Antibody Fv variants against a killer toxin-like crystallin domain protein

The target was a Streptomyces killer toxin-like beta/gamma crystallin domain-containing protein from Actinomycetes, possibly a single domain of it, with this sequence: MRHPTRRFATAAAVAAVLTGATTLAAPAASAVTPGAGFQYWSLNCQTWETAGGDGTLACTGTQAGTWRAKVKCSFGFTYYGNWQHNNSGGTWYSTADSNCYWGVSDISLTTST

The starting antibody Fv was: VH: QVQLVQSGAEVKKPGSSVKVSCKASGYTFTKYYMHWVRQAPGQGLEWIGVINPSNGTTAYNQKFKGRATITADKSTSTAYMELSSLRSEDTAVYYCARGWGIDDSDGHGMDVWGQGTLVTVSS VL: QIQLTQSPSSLSASVGDRVTITCSASSSVEYIYWYQQKPGKAPKAWIYKTSNLESGVPSRFSGSGSGTDYTLTISSLQPEDFATYYCQQPSPNYLTFGGGTKVEIK

This is the structural model for those sequences.
């Protein structure tokens, strides 16, 4: 019996917008290529690279706690966006002023814990 | 022991190509960027480019305008730098150097260097 | 592309002297890295992210600066500090090195 090859894929899971969703929290450490989305607890999140090499994380939903974008530049450093919270719902944006010369490698959600 | 071992010295004619190898040992090859840097005799350091060995993506100093090609072979933990259309000013010691970890946020410098490969371009 | 200008290009100093090497960038950079190179040897990583010493670097070395102006300082020069020191910027442009500063012991 062969074991399936397991990789830690970029969490390019298809983000579903589900009210009161059964979709469970993704690990906070999961990072995705810009343009992909993911779910974090009850938040549905999308990521993208903006002109000039900045990275943005936007999350929709109601969830206690604070979060921000963690943006890694290809061949470069890691940058963090502004802190956000979704305590009262809505869509909120965290943008890192990363100026990734070689592009954004990946974006993830990080918390203050 | 973390180590980078490069191929031996080469003597080349103008217009030809050279391919320098860099074999890594003592660490996980695909977890760290690999840089190539050269140094002409009596001169400073010049960055050539970088590869992500896990996915093969590269970035280059524009001075080398497609003359340089950096590759990696994960199965042998070996990086390569090929320089084509050689000129006398390409005479230099060529170094491979391990960059910081691809997932590392600390951003340490190029902490492990190969011993260097002298490439001499003369008629 | 950001140019790095090191000053002086060379210097001679006595054992025990305080030595300061400067690295000036043509536009603002976030960090400067420093490398030490002895004759006939590959460079060694020395200081990363402006002020952090790499492992094994003696505490007489320090780095500082911001924006366009950065320094490497040796508080009390030792004979083993004879080398050429290069600054390097890794971001936001592609990597560039300064021209080097050769430190000679009198």
């Amino acid at each position: 019996m062969r074991h399936p090859t397991r990789r830690f894929a970029t969490a390019a899971a298809v983000a579903a917008v589900l009210t009161g969703a059964t979709t469970l929290a993704a690990p906070a450490a999961s990072a995705v290529t810009p343009g992909a989305g993911f779910q974090y607890w009850s938040l549905n999140c999308q990521t993208w690279e903006t002109a000039g090499g900045d990275g943005t994380l936007a999350c929709t939903g109601t969830q206690a706690g604070t979060w921000r974008a963690k943006v890694k530049c290809s061949f470069g450093f890691t940058y963090y966006g502004n802190w956000q919270h979704n305590n009262s719902g809505g869509t909120w944006y965290s943008t890192a002023d990363s100026n990734c010369y070689w592009g954004v490698s990946d974006i993830s959600l990080t918390t203050s814990t | 022991q973390v180590q980078l071992v490069q191929s031996g010295a080469e003597v080349k004619k103008p217009g030809s190509s050279v391919k320098v190898s860099c074999k890594a040992s003592g660490y996980t090859f695909t977890k760290y960027y690999m840089h190539w840097v050269r140094q002409a005799p009596g001169q400073g350091l010049e960055w050539i480019g970088v590869i992500n060995p896990s996915n093969g993506t590269t970035a280059y100093n524009q001075k080398f305008k497609g003359r340089a090609t950096i590759t990696a072979d994960k199965s042998t933990s070996t990086a390569y730098m090929e320089l084509s259309s050689l000129r006398s000013e390409d005479t230099a010691v060529y170094y491979c150097a391990r960059g910081w970890g691809i997932d590392d946020s600390d951003g340490h410098g190029m902490d492990v260097w190969g011993q260097g490969t002298l490439v001499t371009v003369s008629s | 592309q950001i140019q790095l200008t090191q000053s002086p290009s060379s210097l001679s100093a006595s054992v025990g002297d305080r030595v300061t090497i400067t690295c000036s960038a043509s536009s603002s950079v976030e960090y400067i890295y420093w490398y030490q190179q002895k004759p006939g040897k590959a460079p060694k990583a020395w200081i990363y992210k402006t002020s952090n010493l790499e492992s094994g670097v003696p505490s007489r070395f320090s780095g500082s600066g911001s924006g366009t102006d950065y320094t490497l300082t040796i508080s009390s020069l030792q004979p083993e500090d004879f080398a050429t020191y290069y600054c390097q910027q890794p971001s936001p442009n592609y990597l560039t090195f300064g021209g080097g500063t050769k430190v000679e012991i009198k």

The site comprised target strand residues K72, C73 and G76 to Y79, and loop residues S74, F75, Y101 and W102. Below, H: and L: mark the antibody's heavy and light chains, each numbered sequentially, and unprefixed residues belong to the target. All structures and effects on binding came from a predictive model, not from laboratory measurement.

The first mutant, H:D103G, removed a CDR-H3 carboxylate that formed a salt bridge with K72. It ranked worse than the starting design, which remained the template. No reliable pose emerged, but losing the charge pair and loosening the loop were plausible causes.

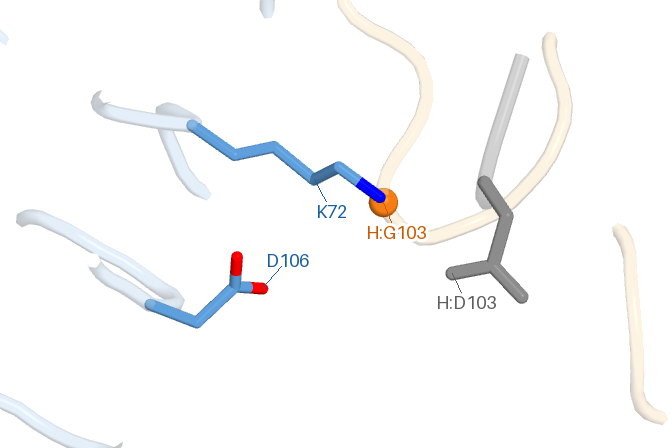
H:D103G laid onto the template's pose near K72 and D106, with the old side chain gray, the new residue orange and target residues blue. The close-ups each come from a single predicted structure, whose polar contacts are dashed; the text goes by what most predictions agree on, which may be fewer bonds.

H:G107H replaced a CDR-H3 glycine that only grazed F77. The result was a predicted gain, and this mutant became the template. The histidine lay against F77 and T78, so its ring probably filled space that glycine had left empty.

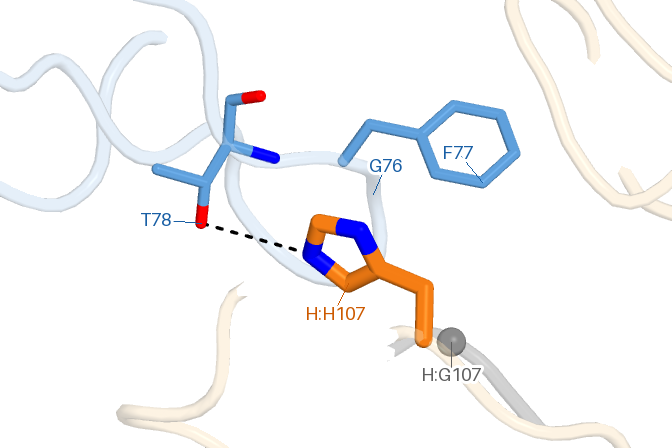
H:G107H with target G76, F77 and T78.

L:L95F changed a CDR-L3 leucine with no consistent target contact. Predicted affinity was higher, and the substitution was kept. The phenylalanine packed against F75, suggesting that the longer, aromatic side chain reached a ring that leucine could not.

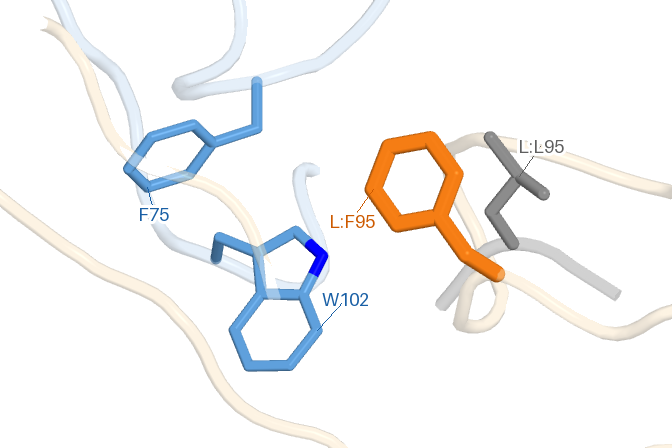
L:L95F with target F75 and W102.

H:Y33L replaced a CDR-H1 tyrosine that both rested against F75 and hydrogen-bonded to its backbone. The mutant ranked far worse and was dropped. Its pose was too uncertain to interpret, although leucine offered neither a hydroxyl for that bond nor a flat ring for packing.

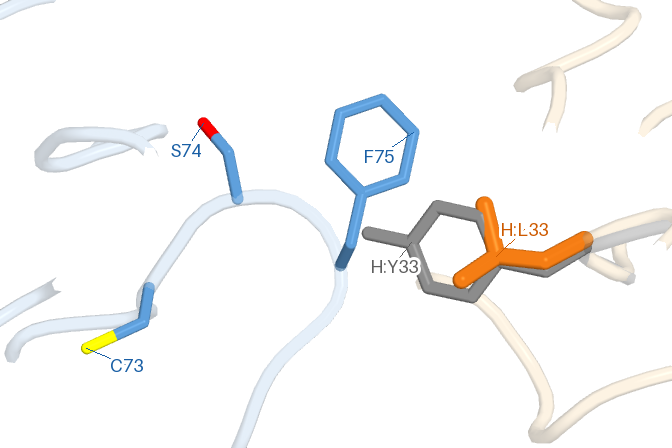
H:Y33L laid onto the template's pose, with target C73, S74 and F75.

H:Y33E put an acid in place of the same tyrosine beside F75. This brought a large predicted loss, leaving the template unchanged. Glutamate still touched F75, but the hydrogen bond was gone and the pose shifted. A charged carboxylate was probably a poor partner for this nonpolar ring.

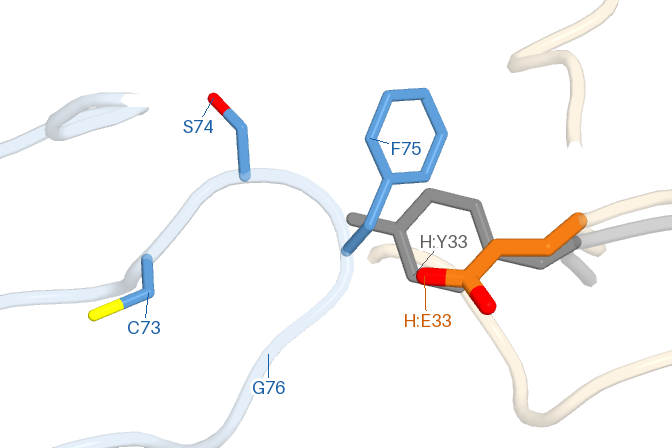
H:Y33E with target C73, S74, F75 and G76.

L:P92G removed a CDR-L3 proline that lay against F77. Predicted affinity was about the same, and the template kept its proline. Glycine made only a glancing contact with Y101, which implied that neither the proline's packing nor its rigidity was essential.

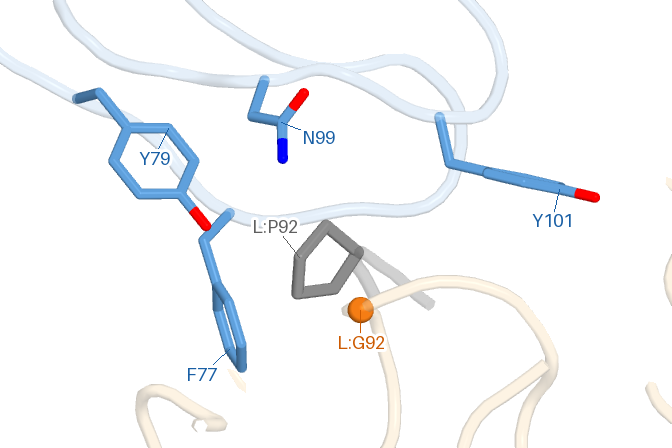
L:P92G with target F77, Y79, N99 and Y101.

H:N52D + L:N93S changed two asparagines, one in CDR-H2 that brushed F75 and one in CDR-L3 without a persistent contact. The pair was predicted to stabilize the complex, and both entered the template. H:D52 still only brushed F75, whereas L:S93 packed against Y101 and made a backbone hydrogen bond to W102. The new contacts offered a possible explanation, but neither substitution was tried alone, so the credit could not be assigned.

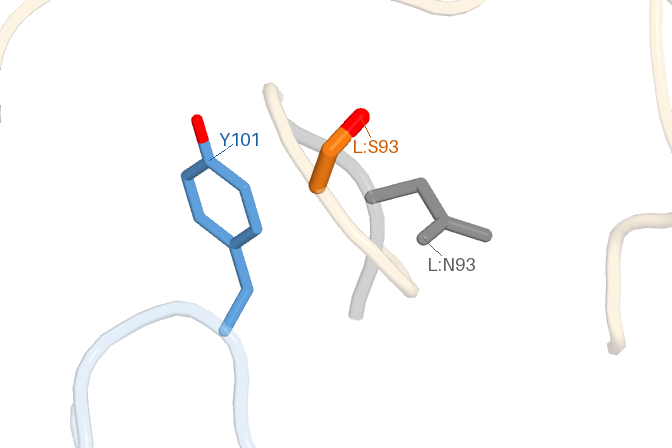
L:N93S with target Y101.

L:Y94Q exchanged a CDR-L3 tyrosine that contacted both Y101 and W102. By the model, this mutant was more likely to bind, and it became the template. Glutamine retained only the W102 contact, while the L:S93 hydrogen bond to W102 and the packing of L:F95 against F75 disappeared. The contacts did not explain the gain.

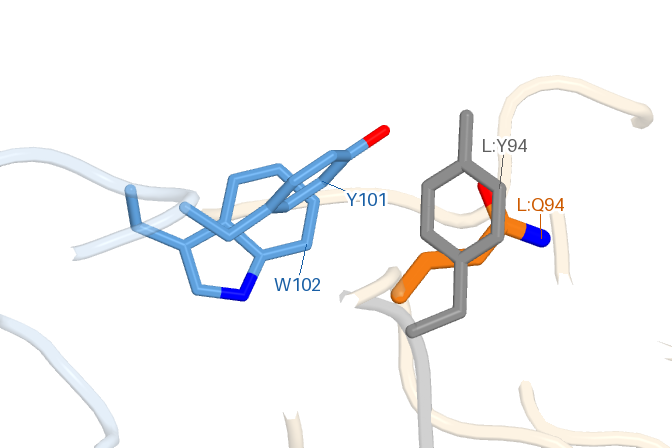
L:Y94Q with target Y101 and W102.

H:Y33D + H:P53L altered the tyrosine bonded to F75 together with a CDR-H2 proline that had no regular target contact. Predicted affinity was far lower, and neither substitution was kept. H:D33 touched F75 without the hydrogen bond, and H:L53 made no lasting contact. H:D52, H:T57 and H:W100 gained packing against F75, but the salt bridge from H:D103 to K72 broke. Loss of the tyrosine was the likely cause, given the other mutants there, though harm from H:P53L could not be excluded.

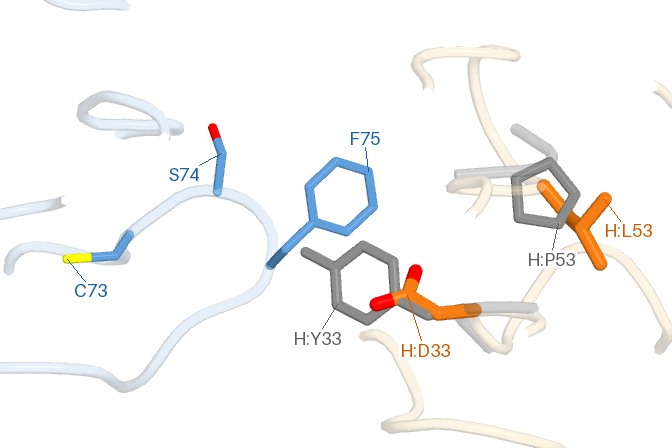
H:Y33D + H:P53L with target C73, S74 and F75.

H:A59I enlarged a CDR-H2 alanine that touched both F75 and W102. It ranked worse and was set aside. Isoleucine kept both contacts, H:D52 and H:T57 packed against F75, and H:D103 gained a backbone hydrogen bond to K72. However, H:W47 and L:Q94 lost W102, and L:S91 lost F77. The added bulk seemed to push W102 away from its other partners.

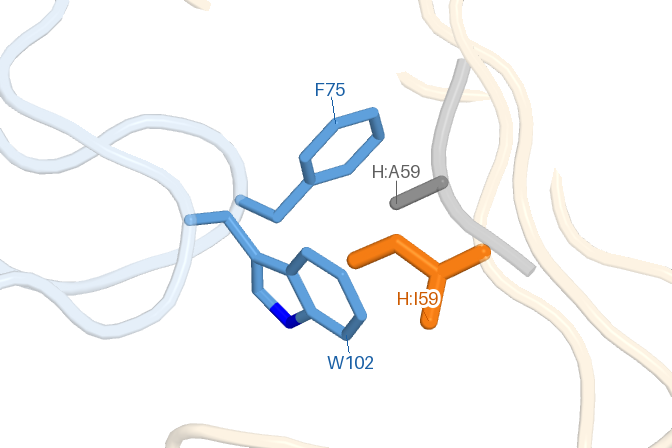
H:A59I with target F75 and W102.

L:P92Y replaced the CDR-L3 proline, which in this template only skimmed Y101. It was predicted to destabilize the complex strongly, so proline stayed. Tyrosine made faint contacts with Y79, N99 and Y101, and framework residue H:W47 lost its packing against W102. Since glycine had been tolerated in an earlier template, the large ring was a likelier cause than the absence of proline.

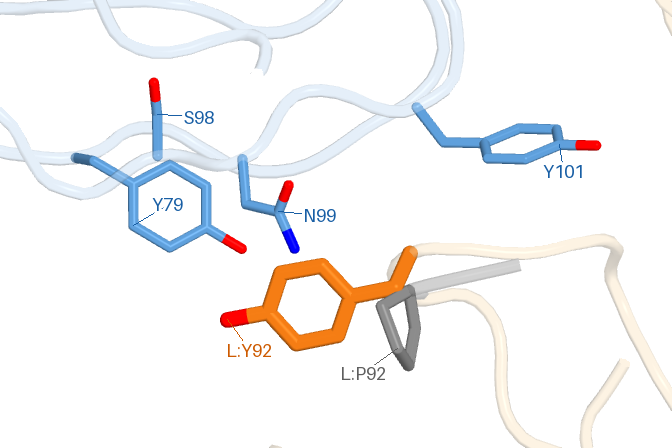
L:P92Y with target Y79, S98, N99 and Y101.

H:W100I swapped a CDR-H3 tryptophan that covered G76 and F77. The ranking was essentially unchanged, and the substitution was not adopted. Isoleucine covered the same residues, suggesting that a smaller hydrophobic group sufficed. The H:D103 salt bridge and the L:K49 contact with F77 were lost, perhaps offset by new hydrogen bonds from H:Y33 to K72 and L:S91 to Y79, and by H:D104 packing against T78.

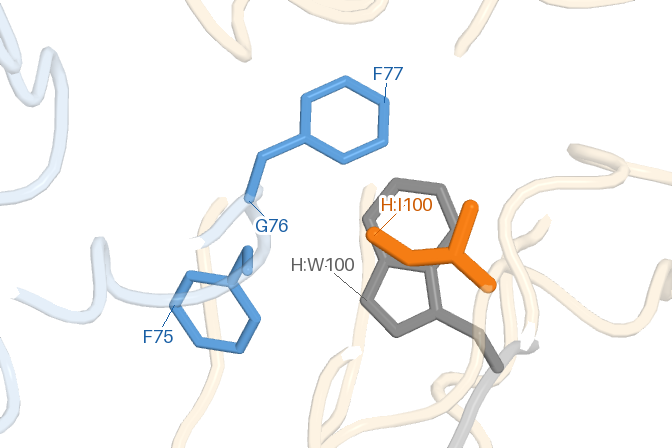
H:W100I with target F75, G76 and F77.

H:A59Y introduced an aromatic ring at the alanine next to F75 and W102. By the model it was much less likely to bind, and alanine was retained. Tyrosine touched both target rings, with added packing of H:D52 and H:T57 against F75 and of H:H107 against T78. As with isoleucine, H:W47 parted from W102, consistent with crowding that worsened as the side chain grew.

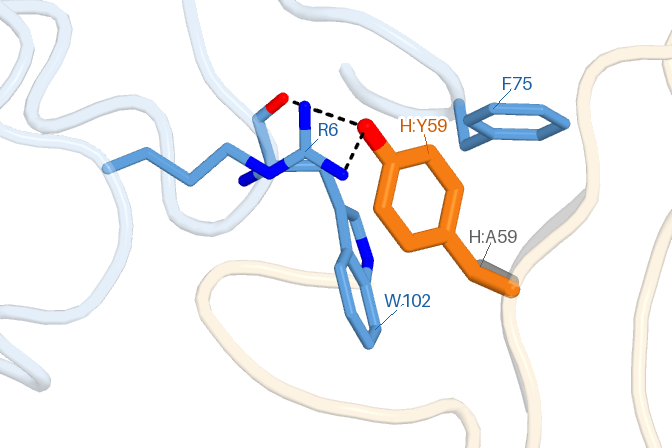
H:A59Y with target R6, F75 and W102, the template laid onto the mutant's pose.

L:Q94A shortened the CDR-L3 glutamine that rested on W102. A predicted loss followed, and glutamine stayed. Alanine scarcely reached W102, although L:S93 regained packing against Y101 and L:F95 against F75. Reach toward W102 probably mattered, but could not be the whole explanation, since tyrosine also reached it and ranked below glutamine.

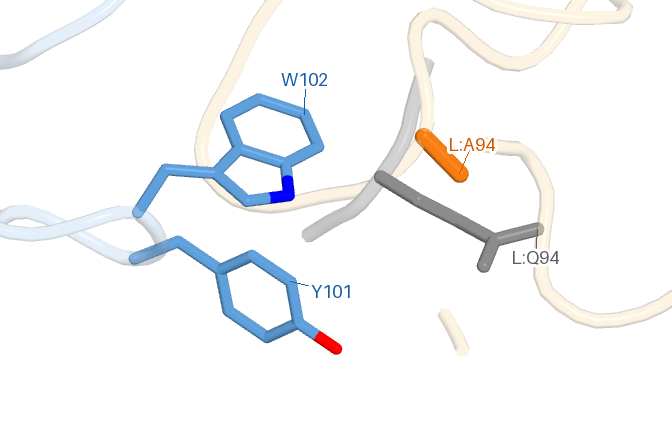
L:Q94A with target Y101 and W102.

The best design overall carried H:N52D + H:G107H + L:N93S + L:Y94Q + L:L95F. It ranked far better than the start, and its interface was predicted with moderate confidence. Its sequence was: VH: QVQLVQSGAEVKKPGSSVKVSCKASGYTFTKYYMHWVRQAPGQGLEWIGVIDPSNGTTAYNQKFKGRATITADKSTSTAYMELSSLRSEDTAVYYCARGWGIDDSDHHGMDVWGQGTLVTVSS VL: QIQLTQSPSSLSASVGDRVTITCSASSSVEYIYWYQQKPGKAPKAWIYKTSNLESGVPSRFSGSGSGTDYTLTISSLQPEDFATYYCQQPSPSQFTFGGGTKVEIK

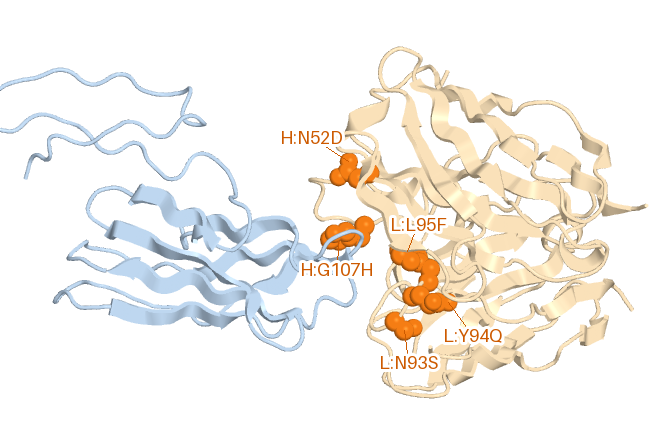
The whole final complex, with the target pale blue, the binder pale orange and side chains that differ from the start as orange spheres.

The predictions favored a binder built around the target's F75, F77 and W102. At F75 they favored tyrosine at H:33, supplying both a ring and a hydrogen bond to the target backbone, with H:V50 alongside. F77 was surrounded by H:W100, H:H107, L:Y31, L:Y33, L:K49, L:P90 and L:S91. Here histidine outranked glycine at H:107, and either tryptophan or isoleucine served at H:100. W102 was best accommodated by H:W47, a small alanine at H:59 and glutamine at L:94. Polar contacts included an acid at H:103 facing K72 and a hydrogen bond from L:E30, which was never varied, to Y79.

The predictions also favored H:D52 with L:S93, and phenylalanine at L:95, although its F75 contact did not persist. They argued against leucine or an acid at H:33, glycine at H:103, alanine at L:94, and bulk at H:59 or L:92, where each enlargement separated H:W47 from W102 and lowered predicted affinity.